# Designing a minibinder against a SpoU methyltransferase

The target is a bacterial tRNA/rRNA methyltransferase of the SpoU family, or possibly one domain of it.

Target sequence: MTIKEEDNKQHVTIALTNPKSPTNVGAVMRAAGCYQADQVLYTGRRYEQAAKYNKDTLKTDTNNVQGKIPLLAIDDFISIKGTLENIPSKTKIICVDLVEGATPLPHFIHPQNAVYIFGPEDGTIKQQVIDYADDVVYIPTVGCMNLAASVNVLLYDRLAKSVTEQGSSKSADNELIRNSRDTNNKARVK

Starting binder, 65 residues: SGQEREARGMLALFERMARKATGEDRRKLRAAIRRVRRMSDAEAKLDVLYSVFFDNGFEALADSV

The predicted pose of the binder on its target:
């Protein structure tokens, strides 16, 4: 069974293009933890500068990740496979943005090892990065979603498709629910 | 919300920078503060504040306040 478990191992990276808002990055880190992504990468210097000036006013969402998910700065995404040691050799690079000709997310089949590149809050992914990617997907909504919302939607789509593929139970997993919620929450469906 | 707290923090930073800045920098900072105070949406406020901050290179000024 060890070989079968290694064959089912996945590697999921979230990559943020020059993010600005520490609140958005914190929300992405929380999503990465909840969905058990392996790492979050970012480019640019704006997040670091914004975080520097917001330390006193943010009860930071970074405390919620507690060192579980790495958040790593890198120079660019163009050569991510050749530059980053933690990326498996058969990893697909997927851009997530409103790009003409992109695959609608509901029709996308997530690869086992993936890097998902998201655009900045105030722009789009550069054409050079789009051309580098193996796939381009979009979330078919009216208008642009908030950065962290887009990451959550994508990661849930991946989770939902994995659950469907593996024939998971349709009944509630009450142990997961009890372990995940506020210990004071006792609500149940009758 | 986290965005509301972030917007308040950035606005406070702009107010400190405006007290120290002079000339065109002060005018830009004050204009941004006035604009943001009329807004209700935290994400929209942050768009204005970050745009003004990074487009004008206010990092050095922010370090000094």
């Amino acid at each position: 069974m060890t070989i079968k478990e290694e064959d089912n191992k996945q590697h999921v990276t979230i990559a943020l293009t020059n993010p600005k808002s520490p609140t958005n990055v914190g929300a992405v880190m929380r999503a990465a933890g909840c969905y058990q992504a392996d790492q979050v990468l970012y480019t640019g210097r704006r997040y670091e500068q914004a975080a520097k000036y917001n330390k006193d006013t943010l009860k930071t969402d970074t405390n919620n990740v507690q060192g579980k998910i790495p958040l790593l700065a890198i120079d660019d995404f163009i050569s991510i496979k050749g530059t980053l040691e933690n990326i498996p050799s058969k990893t697909k690079i997927i851009c997530v943005d409103l790009v003409e000709g992109a695959t609608p997310l509901p029709h996308f089949i997530h690869p086992q090892n993936a890097v998902y590149i998201f655009g900045p809050e105030d722009g789009t992914i550069k054409q050079q990065v789009i051309d580098y990617a193996d796939d381009v997907v979009y979330i078919p909504t009216v208008g642009c979603m908030n950065l962290a919302a887009s990451v959550n939607v994508l990661l849930y789509d991946r989770l939902a498709k994995s659950v469907t593929e593996q024939g998971s139970s349709k009944s509630a997993d009450n142990e997961l629910i009890r372990n995940s919620r506020d210990t004071n929450n006792k609500a149940r469906v009758k | 919300s986290g965005q509301e707290r972030e917007a308040r923090g950035m606005l406070a930073l702009f107010e400190r920078m405006a007290r120290k800045a002079t000339g065109e920098d002060r005018r830009k900072l004050r204009a941004a503060i006035r604009r943001v105070r009329r807004m209700s949406d935290a994400e929209a406020k942050l768009d204005v504040l970050y745009s003004v901050f990074f487009d004008n290179g206010f990092e050095a000024l922010a370090d000094s306040v």

The site spans target residues K20 to N24, a largely helical stretch from R46 to T57, and the loop residue N146. The binder meets it with helices 1, 3 and 4. All structures and rankings here are computed, and none has been checked by experiment.

Each variant is made from the best design so far, called the parent, and compared with it.

## 1. L46P

What happens when proline replaces binder L46 in helix 3?

Result: L46P ranks far worse, and the parent stays. L46 has no steady contact with the target, yet the variant cannot be placed with confidence. Proline lacks a backbone NH and probably disrupts the helix, which carries several interface residues.

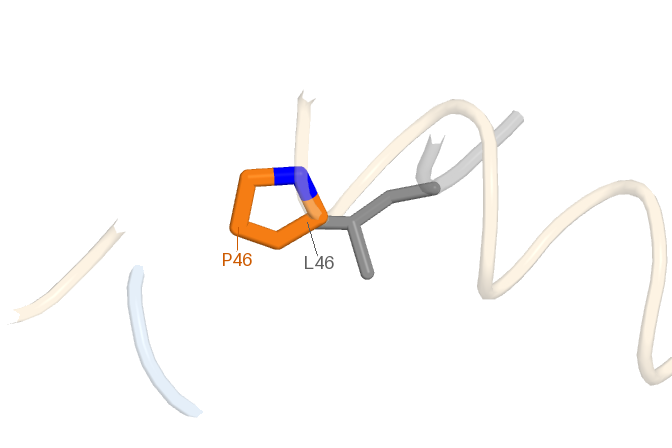
L46P is shown with the old side chain gray and the new one orange; target residues, blue in other close-ups, are too distant to be drawn. In every panel, a dashed line is a polar contact in that particular model; the text follows the consensus of the predictions, so the two can differ.

## 2. Y50D and F54D

Can aspartates stand in for two aromatics on helix 3?

Result: Y50D with F54D is strongly disfavored by the calculation. In the parent, Y50 lies against target K20, S21 and A50, and F54 against target R46 and Q49. No reliable binding mode emerges, plausibly because short, charged side chains cannot cover those surfaces.

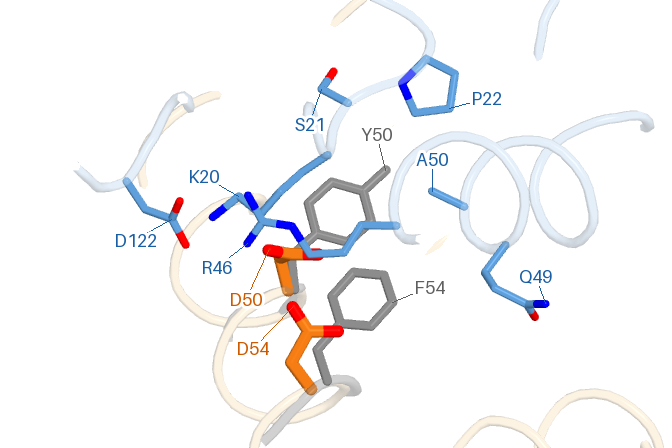
Y50D and F54D are laid onto the parent's pose near target K20, S21, R46, Q49 and A50.

## 3. E6L

How does leucine fare at position 6 of helix 1?

Result: E6L ranks far worse. Binder E6 hydrogen-bonds to target S21 and T23, including the T23 backbone. A leucine side chain cannot make these bonds, which may explain why the variant's placement is uncertain.

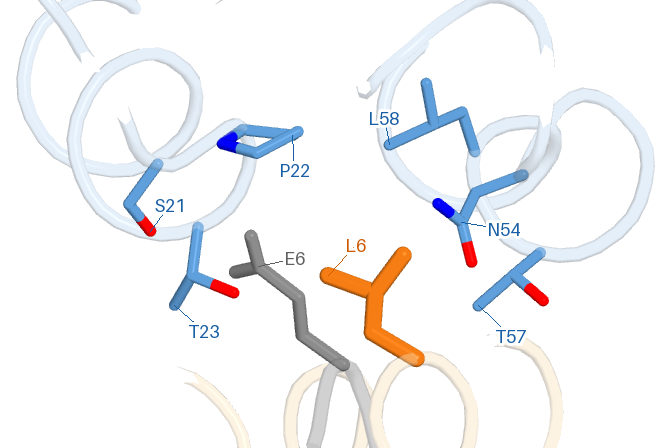
E6L appears beside target S21, P22, T23 and N54.

## 4. M10Q and E59H

What do glutamine in helix 1 and histidine in helix 4 do together?

Result: The calculation disfavors M10Q with E59H. Binder M10 only grazes target N54, while binder E59 rests on target Q49 and hydrogen-bonds through its backbone to target Y53. The variant gives no dependable complex, and the two changes cannot be judged separately.

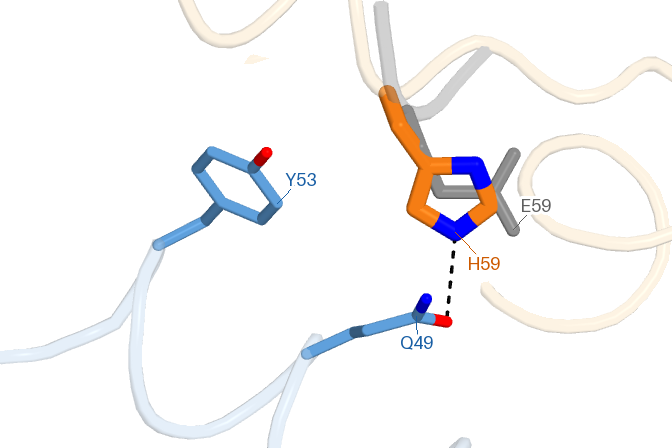
E59H is shown with target Q49 and Y53.

## 5. Q3F

What does an aromatic ring do near the start of helix 1?

Result: Q3F ranks far better and becomes the parent. Binder Q3 contacts target T23 alone, whereas F3 covers both T23 and N24. The broad, rigid ring probably fits this end of the target helix more closely.

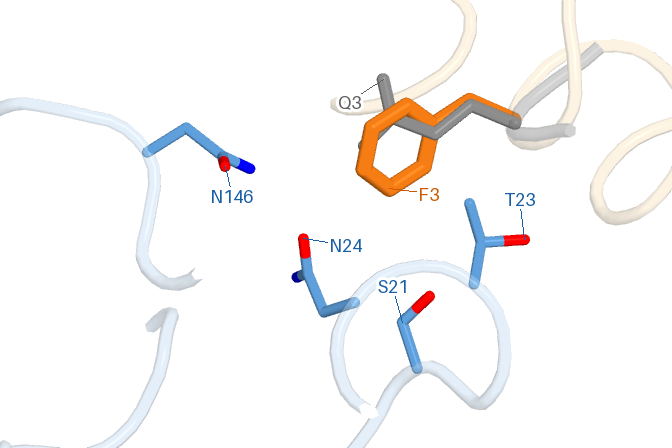
Q3F is shown with target S21, T23, N24 and N146.

## 6. F54Y

Does adding a hydroxyl to binder F54 matter?

Result: F54Y is strongly disfavored. The tyrosine hydrogen-bonds to the backbone of target R46 and still lies against that residue, but gives up target Q49. Elsewhere, binder E6 gains contact with target P22, and binder D63 stops packing against target Y53. The new bond apparently does not repay the lost packing.

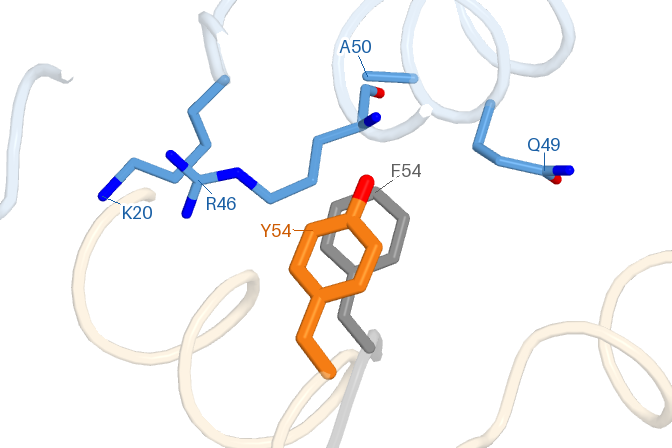
F54Y appears among target K20, R46, Q49 and A50.

## 7. D63L

What follows from putting leucine at position 63 of helix 4?

Result: D63L ranks worse. Binder D63 forms a salt bridge with target K52 and both touches and hydrogen-bonds to target Y53. Leucine keeps only the packing, suggesting that the polar interactions count here.

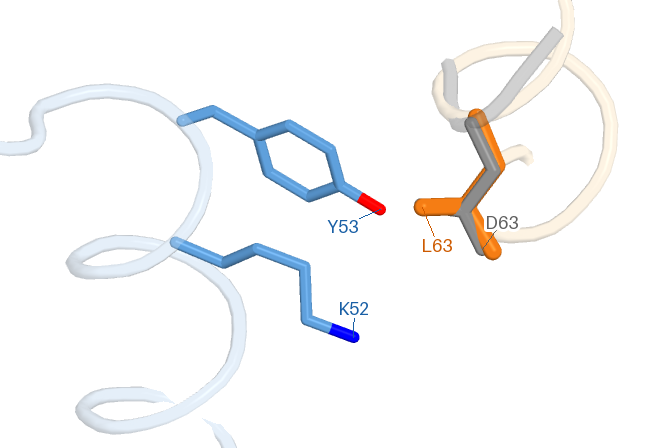
D63L is shown beside target K52 and Y53.

## 8. G2Y and E6Q

How does helix 1 take a tyrosine at position 2 and an amide at position 6?

Result: G2Y with E6Q ranks far worse. The parent holds target T23 through both the G2 backbone and E6, but the variant finds no convincing position. Glutamine may be a poorer hydrogen-bond acceptor than glutamate, or tyrosine may crowd the site.

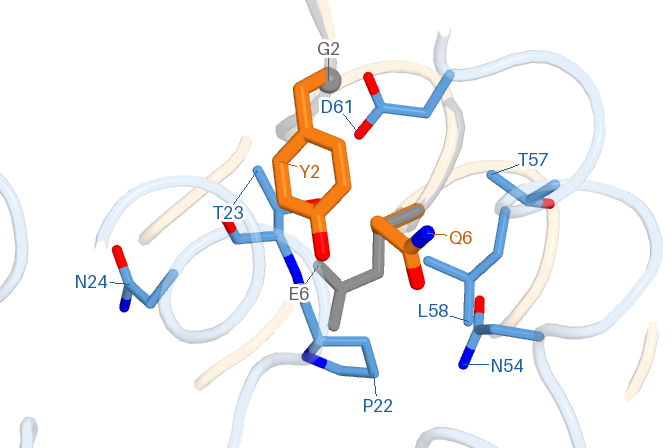
G2Y and E6Q are laid onto the parent's pose near target P22, T23, N24 and N54.

## 9. Y50W and F54D

What if helix 3 carries a larger ring alongside an aspartate?

Result: Y50W with F54D is disfavored. In this parent, Y50 contacts target K20 and A50 and hydrogen-bonds to target N54. Tryptophan keeps the packing and reaches target Q49, but loses the bond. Binder D54 leaves target R46 and scarcely meets Q49, while binder E43 loses its hydrogen bond to target N146. The larger ring may partly cover for the missing phenylalanine.

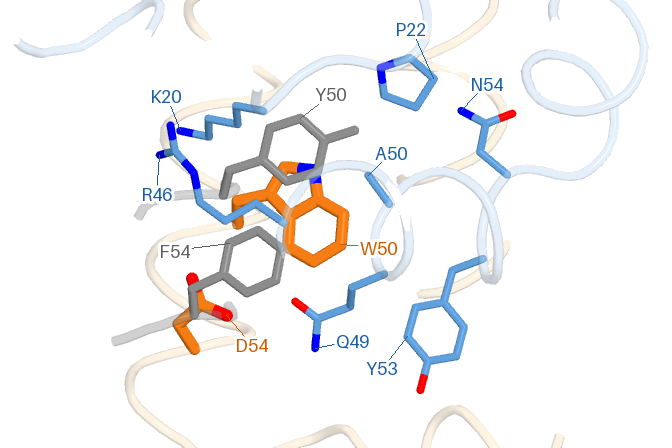
Y50W and F54D are shown with target K20, R46, Q49, A50 and N54.

## 10. E6W

Can tryptophan take the place of binder E6?

Result: The calculation strongly disfavors E6W. As with leucine, no trustworthy complex is predicted. A bulky ring seems unable to replace the carboxylate's hydrogen bonds to target S21 and T23.

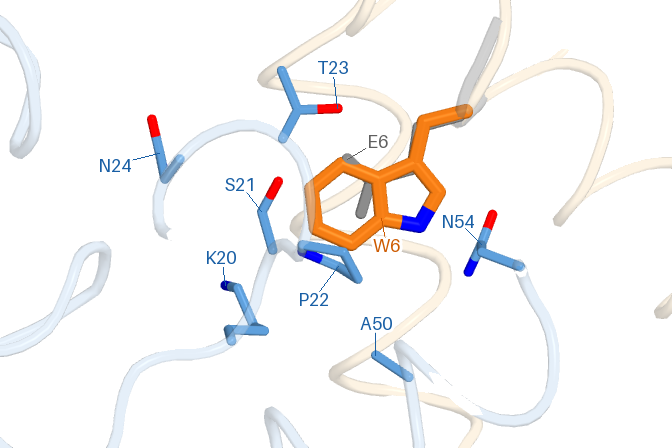
E6W is laid onto the parent's pose beside target S21, P22, T23 and N24.

## 11. Y50F and D63P

What comes of removing a hydroxyl from helix 3 and adding proline to helix 4?

Result: Y50F with D63P ranks far worse. Binder F50 lies against target K20, S21 and A50 without bonding to N54. Binder P63 has a backbone hydrogen bond to target Y53 but no salt bridge to K52.

Although binder E6 gains contact with target N54, binder D47 loses its salt bridge to target K20, and binder F53 and E59 both lose contacts with target Y53. Such scattered losses suggest a shifted interface, which either change could cause.

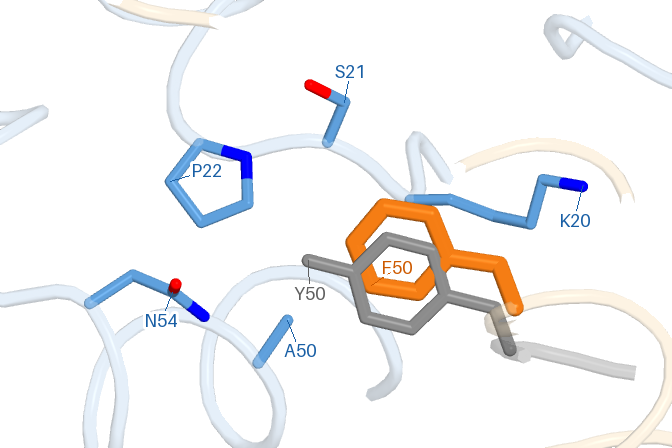
Y50F appears with target K20, S21, A50 and N54.

## 12. D63W

How does a large aromatic fare at binder position 63?

Result: D63W is strongly disfavored. Tryptophan leans on target K52 and Y53 without the aspartate's salt bridge or hydrogen bond, and binder L13 loses contact with target Y53. Packing again looks like a poor substitute for these polar interactions.

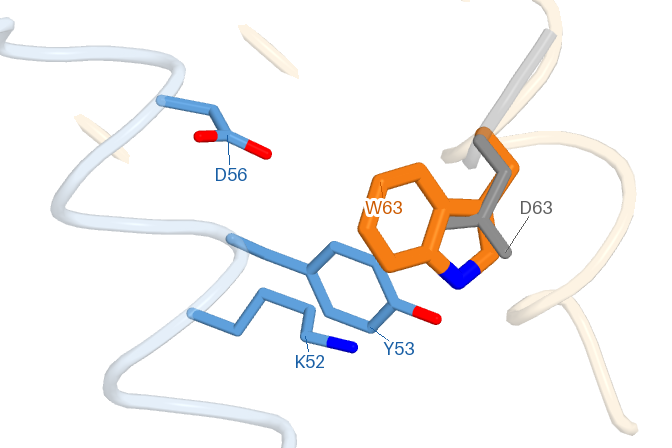
D63W is shown with target K52, Y53 and D56.

## 13. M10H and E59R

What do histidine at binder position 10 and arginine at 59 bring?

Result: M10H with E59R ranks far worse. Histidine trades methionine's packing against target N54 for hydrogen bonds to it. Arginine stays on target Q49 but loses the backbone bond to target Y53. A positive charge may be unwelcome near target R46 and K52, though neither change is tested alone.

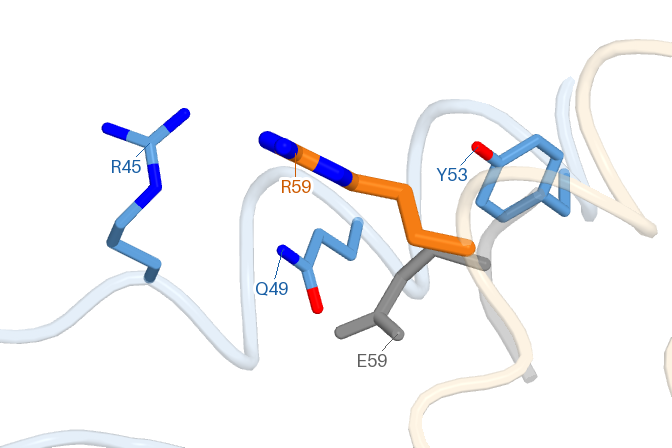
E59R appears beside target R45, Q49 and Y53.

## 14. F3Q and R5N

What happens when binder position 3 returns to glutamine and R5 becomes asparagine?

Result: F3Q with R5N is strongly disfavored. Glutamine keeps target T23 but loses N24, and asparagine drops arginine's faint contacts with target T57, T60 and D61. Variant 5 suggests that losing the ring explains much of this, although R5N may contribute.

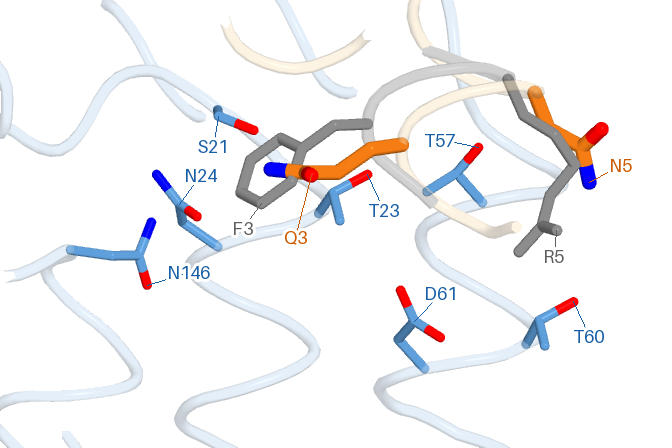
F3Q and R5N are shown with target T23, N24, T57, T60 and D61.

## 15. Y50V and F54D

Can valine and aspartate serve at binder positions 50 and 54?

Result: Y50V with F54D ranks far worse. Without the rings that cover target K20, A50, R46 and Q49, the binder cannot be reliably positioned. Of the three variants containing F54D, only the one with tryptophan at 50 keeps a defined pose, which argues for a large ring there.

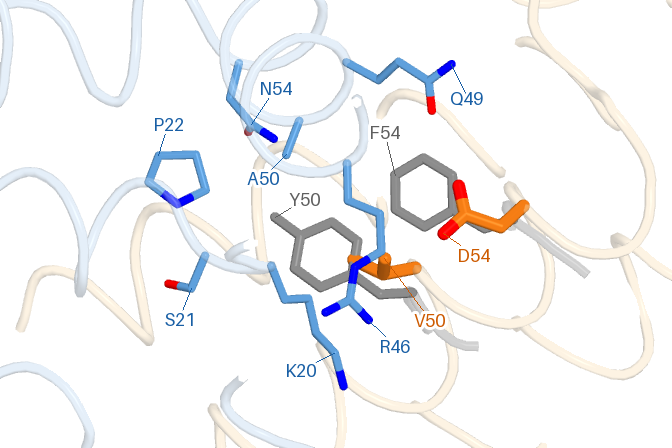
Y50V and F54D appear near target K20, R46, Q49, A50 and N54.

## 16. G9N and F53L

What is the effect of asparagine in helix 1 together with leucine in helix 3?

Result: G9N with F53L is favored by the calculation, and both join Q3F in the parent. Binder G9 merely brushes target T57, whereas N9 hydrogen-bonds to target N54 and D56. Binder L53 packs against target Y53, as the phenylalanine does. That target ring gains packing from binder M10 and loses it from D63. The new hydrogen bonds are a plausible cause, but F53L may share the credit.

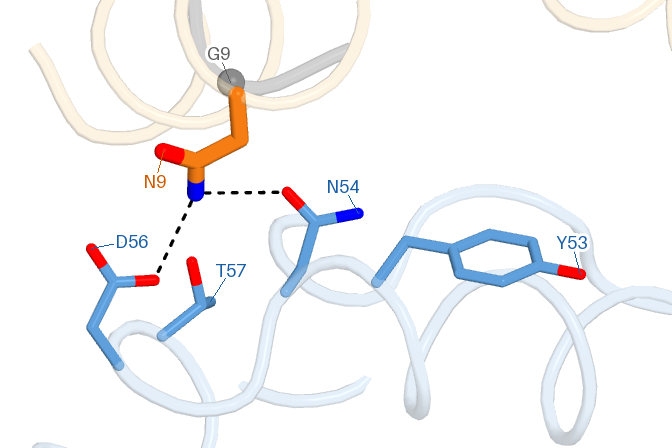
G9N is shown with target Y53, N54, D56 and T57.

## 17. G2E and N9R

How do two charged side chains fare on helix 1?

Result: G2E with N9R ranks far worse. Binder E2 forms a salt bridge with target R30 in place of glycine's backbone bond to target T23. Binder R9 touches target N54 and bonds to T57, giving up the hydrogen bonds to N54 and D56. The longer side chains find new partners, apparently at too high a cost.

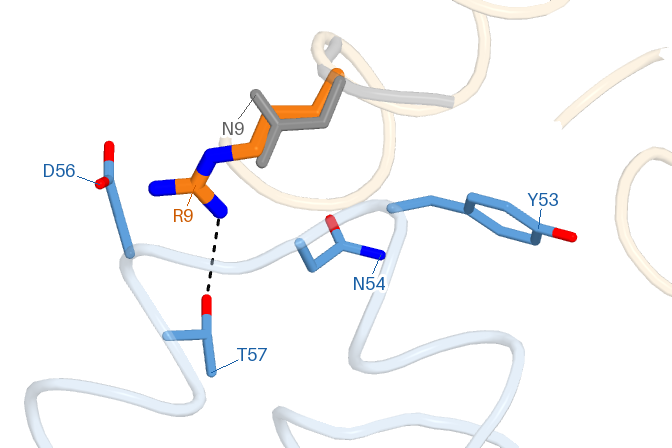
N9R appears among target Y53, N54, D56 and T57.

## 18. N9S and M10V

What do shorter side chains do at binder positions 9 and 10?

Result: N9S with M10V ranks worse. Serine hydrogen-bonds to target N54 and the Y53 backbone, but not to D56. Valine loses methionine's contact with target Y53 and only skims N54, while binder D63 loses its hydrogen bond to target Y53. Reduced reach at either position could be responsible.

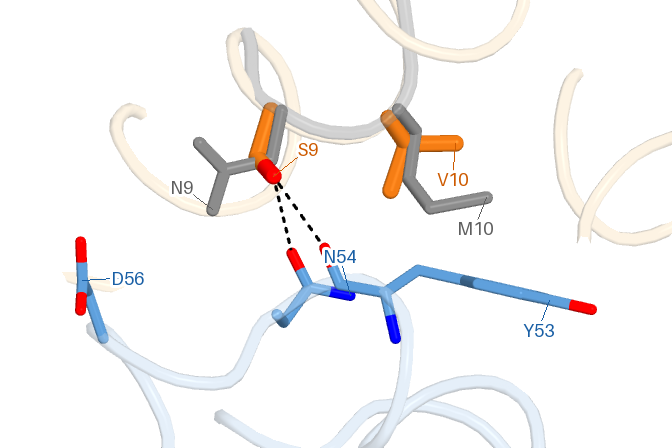
N9S and M10V are shown with target Y53, N54 and D56.

## What this target wants from a binder

The best design is variant 16, which carries Q3F, G9N and F53L. It ranks far better than the start, and its interface is predicted with confidence.

Final sequence: SGFEREARNMLALFERMARKATGEDRRKLRAAIRRVRRMSDAEAKLDVLYSVLFDNGFEALADSV

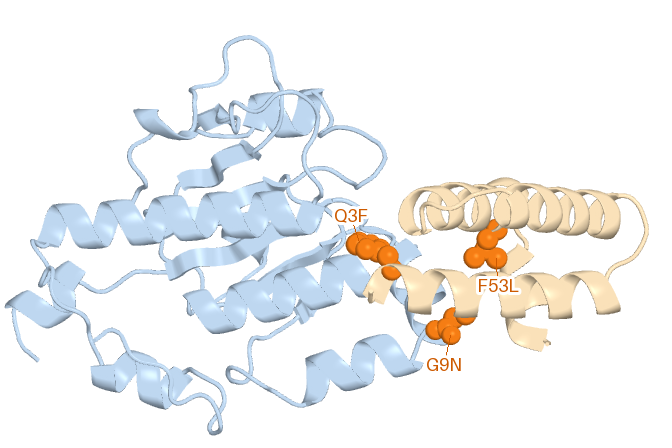
The final complex shows the target in pale blue and the binder in pale orange, with side chains that differ from the start as orange spheres.

On helix 1, the predictions favor phenylalanine at position 3 over target T23 and N24, and glutamate at 6 bonding to target S21 and T23. Evidence from paired changes also supports glycine at 2, asparagine at 9 bridging target N54 and D56, and methionine at 10.

On helix 3, they favor tyrosine at 50 against target K20, A50 and N54, and phenylalanine at 54 against target R46 and Q49. On helix 4, they favor aspartate at 63 for target K52 and Y53 and, less certainly, glutamate at 59. Binder M10, L13, L53 and A62 give target Y53 nonpolar neighbours. Binder E43 and D47 add polar contacts with target N146 and K20, though neither is varied.

The calculations argue against proline in these helices, small replacements for the aromatic pair at 50 and 54, a hydroxyl on binder F54, and hydrophobic substitutes for the acids at 6 and 63. Variants that gain a hydrogen bond or salt bridge can still rank worse when they give up existing contacts.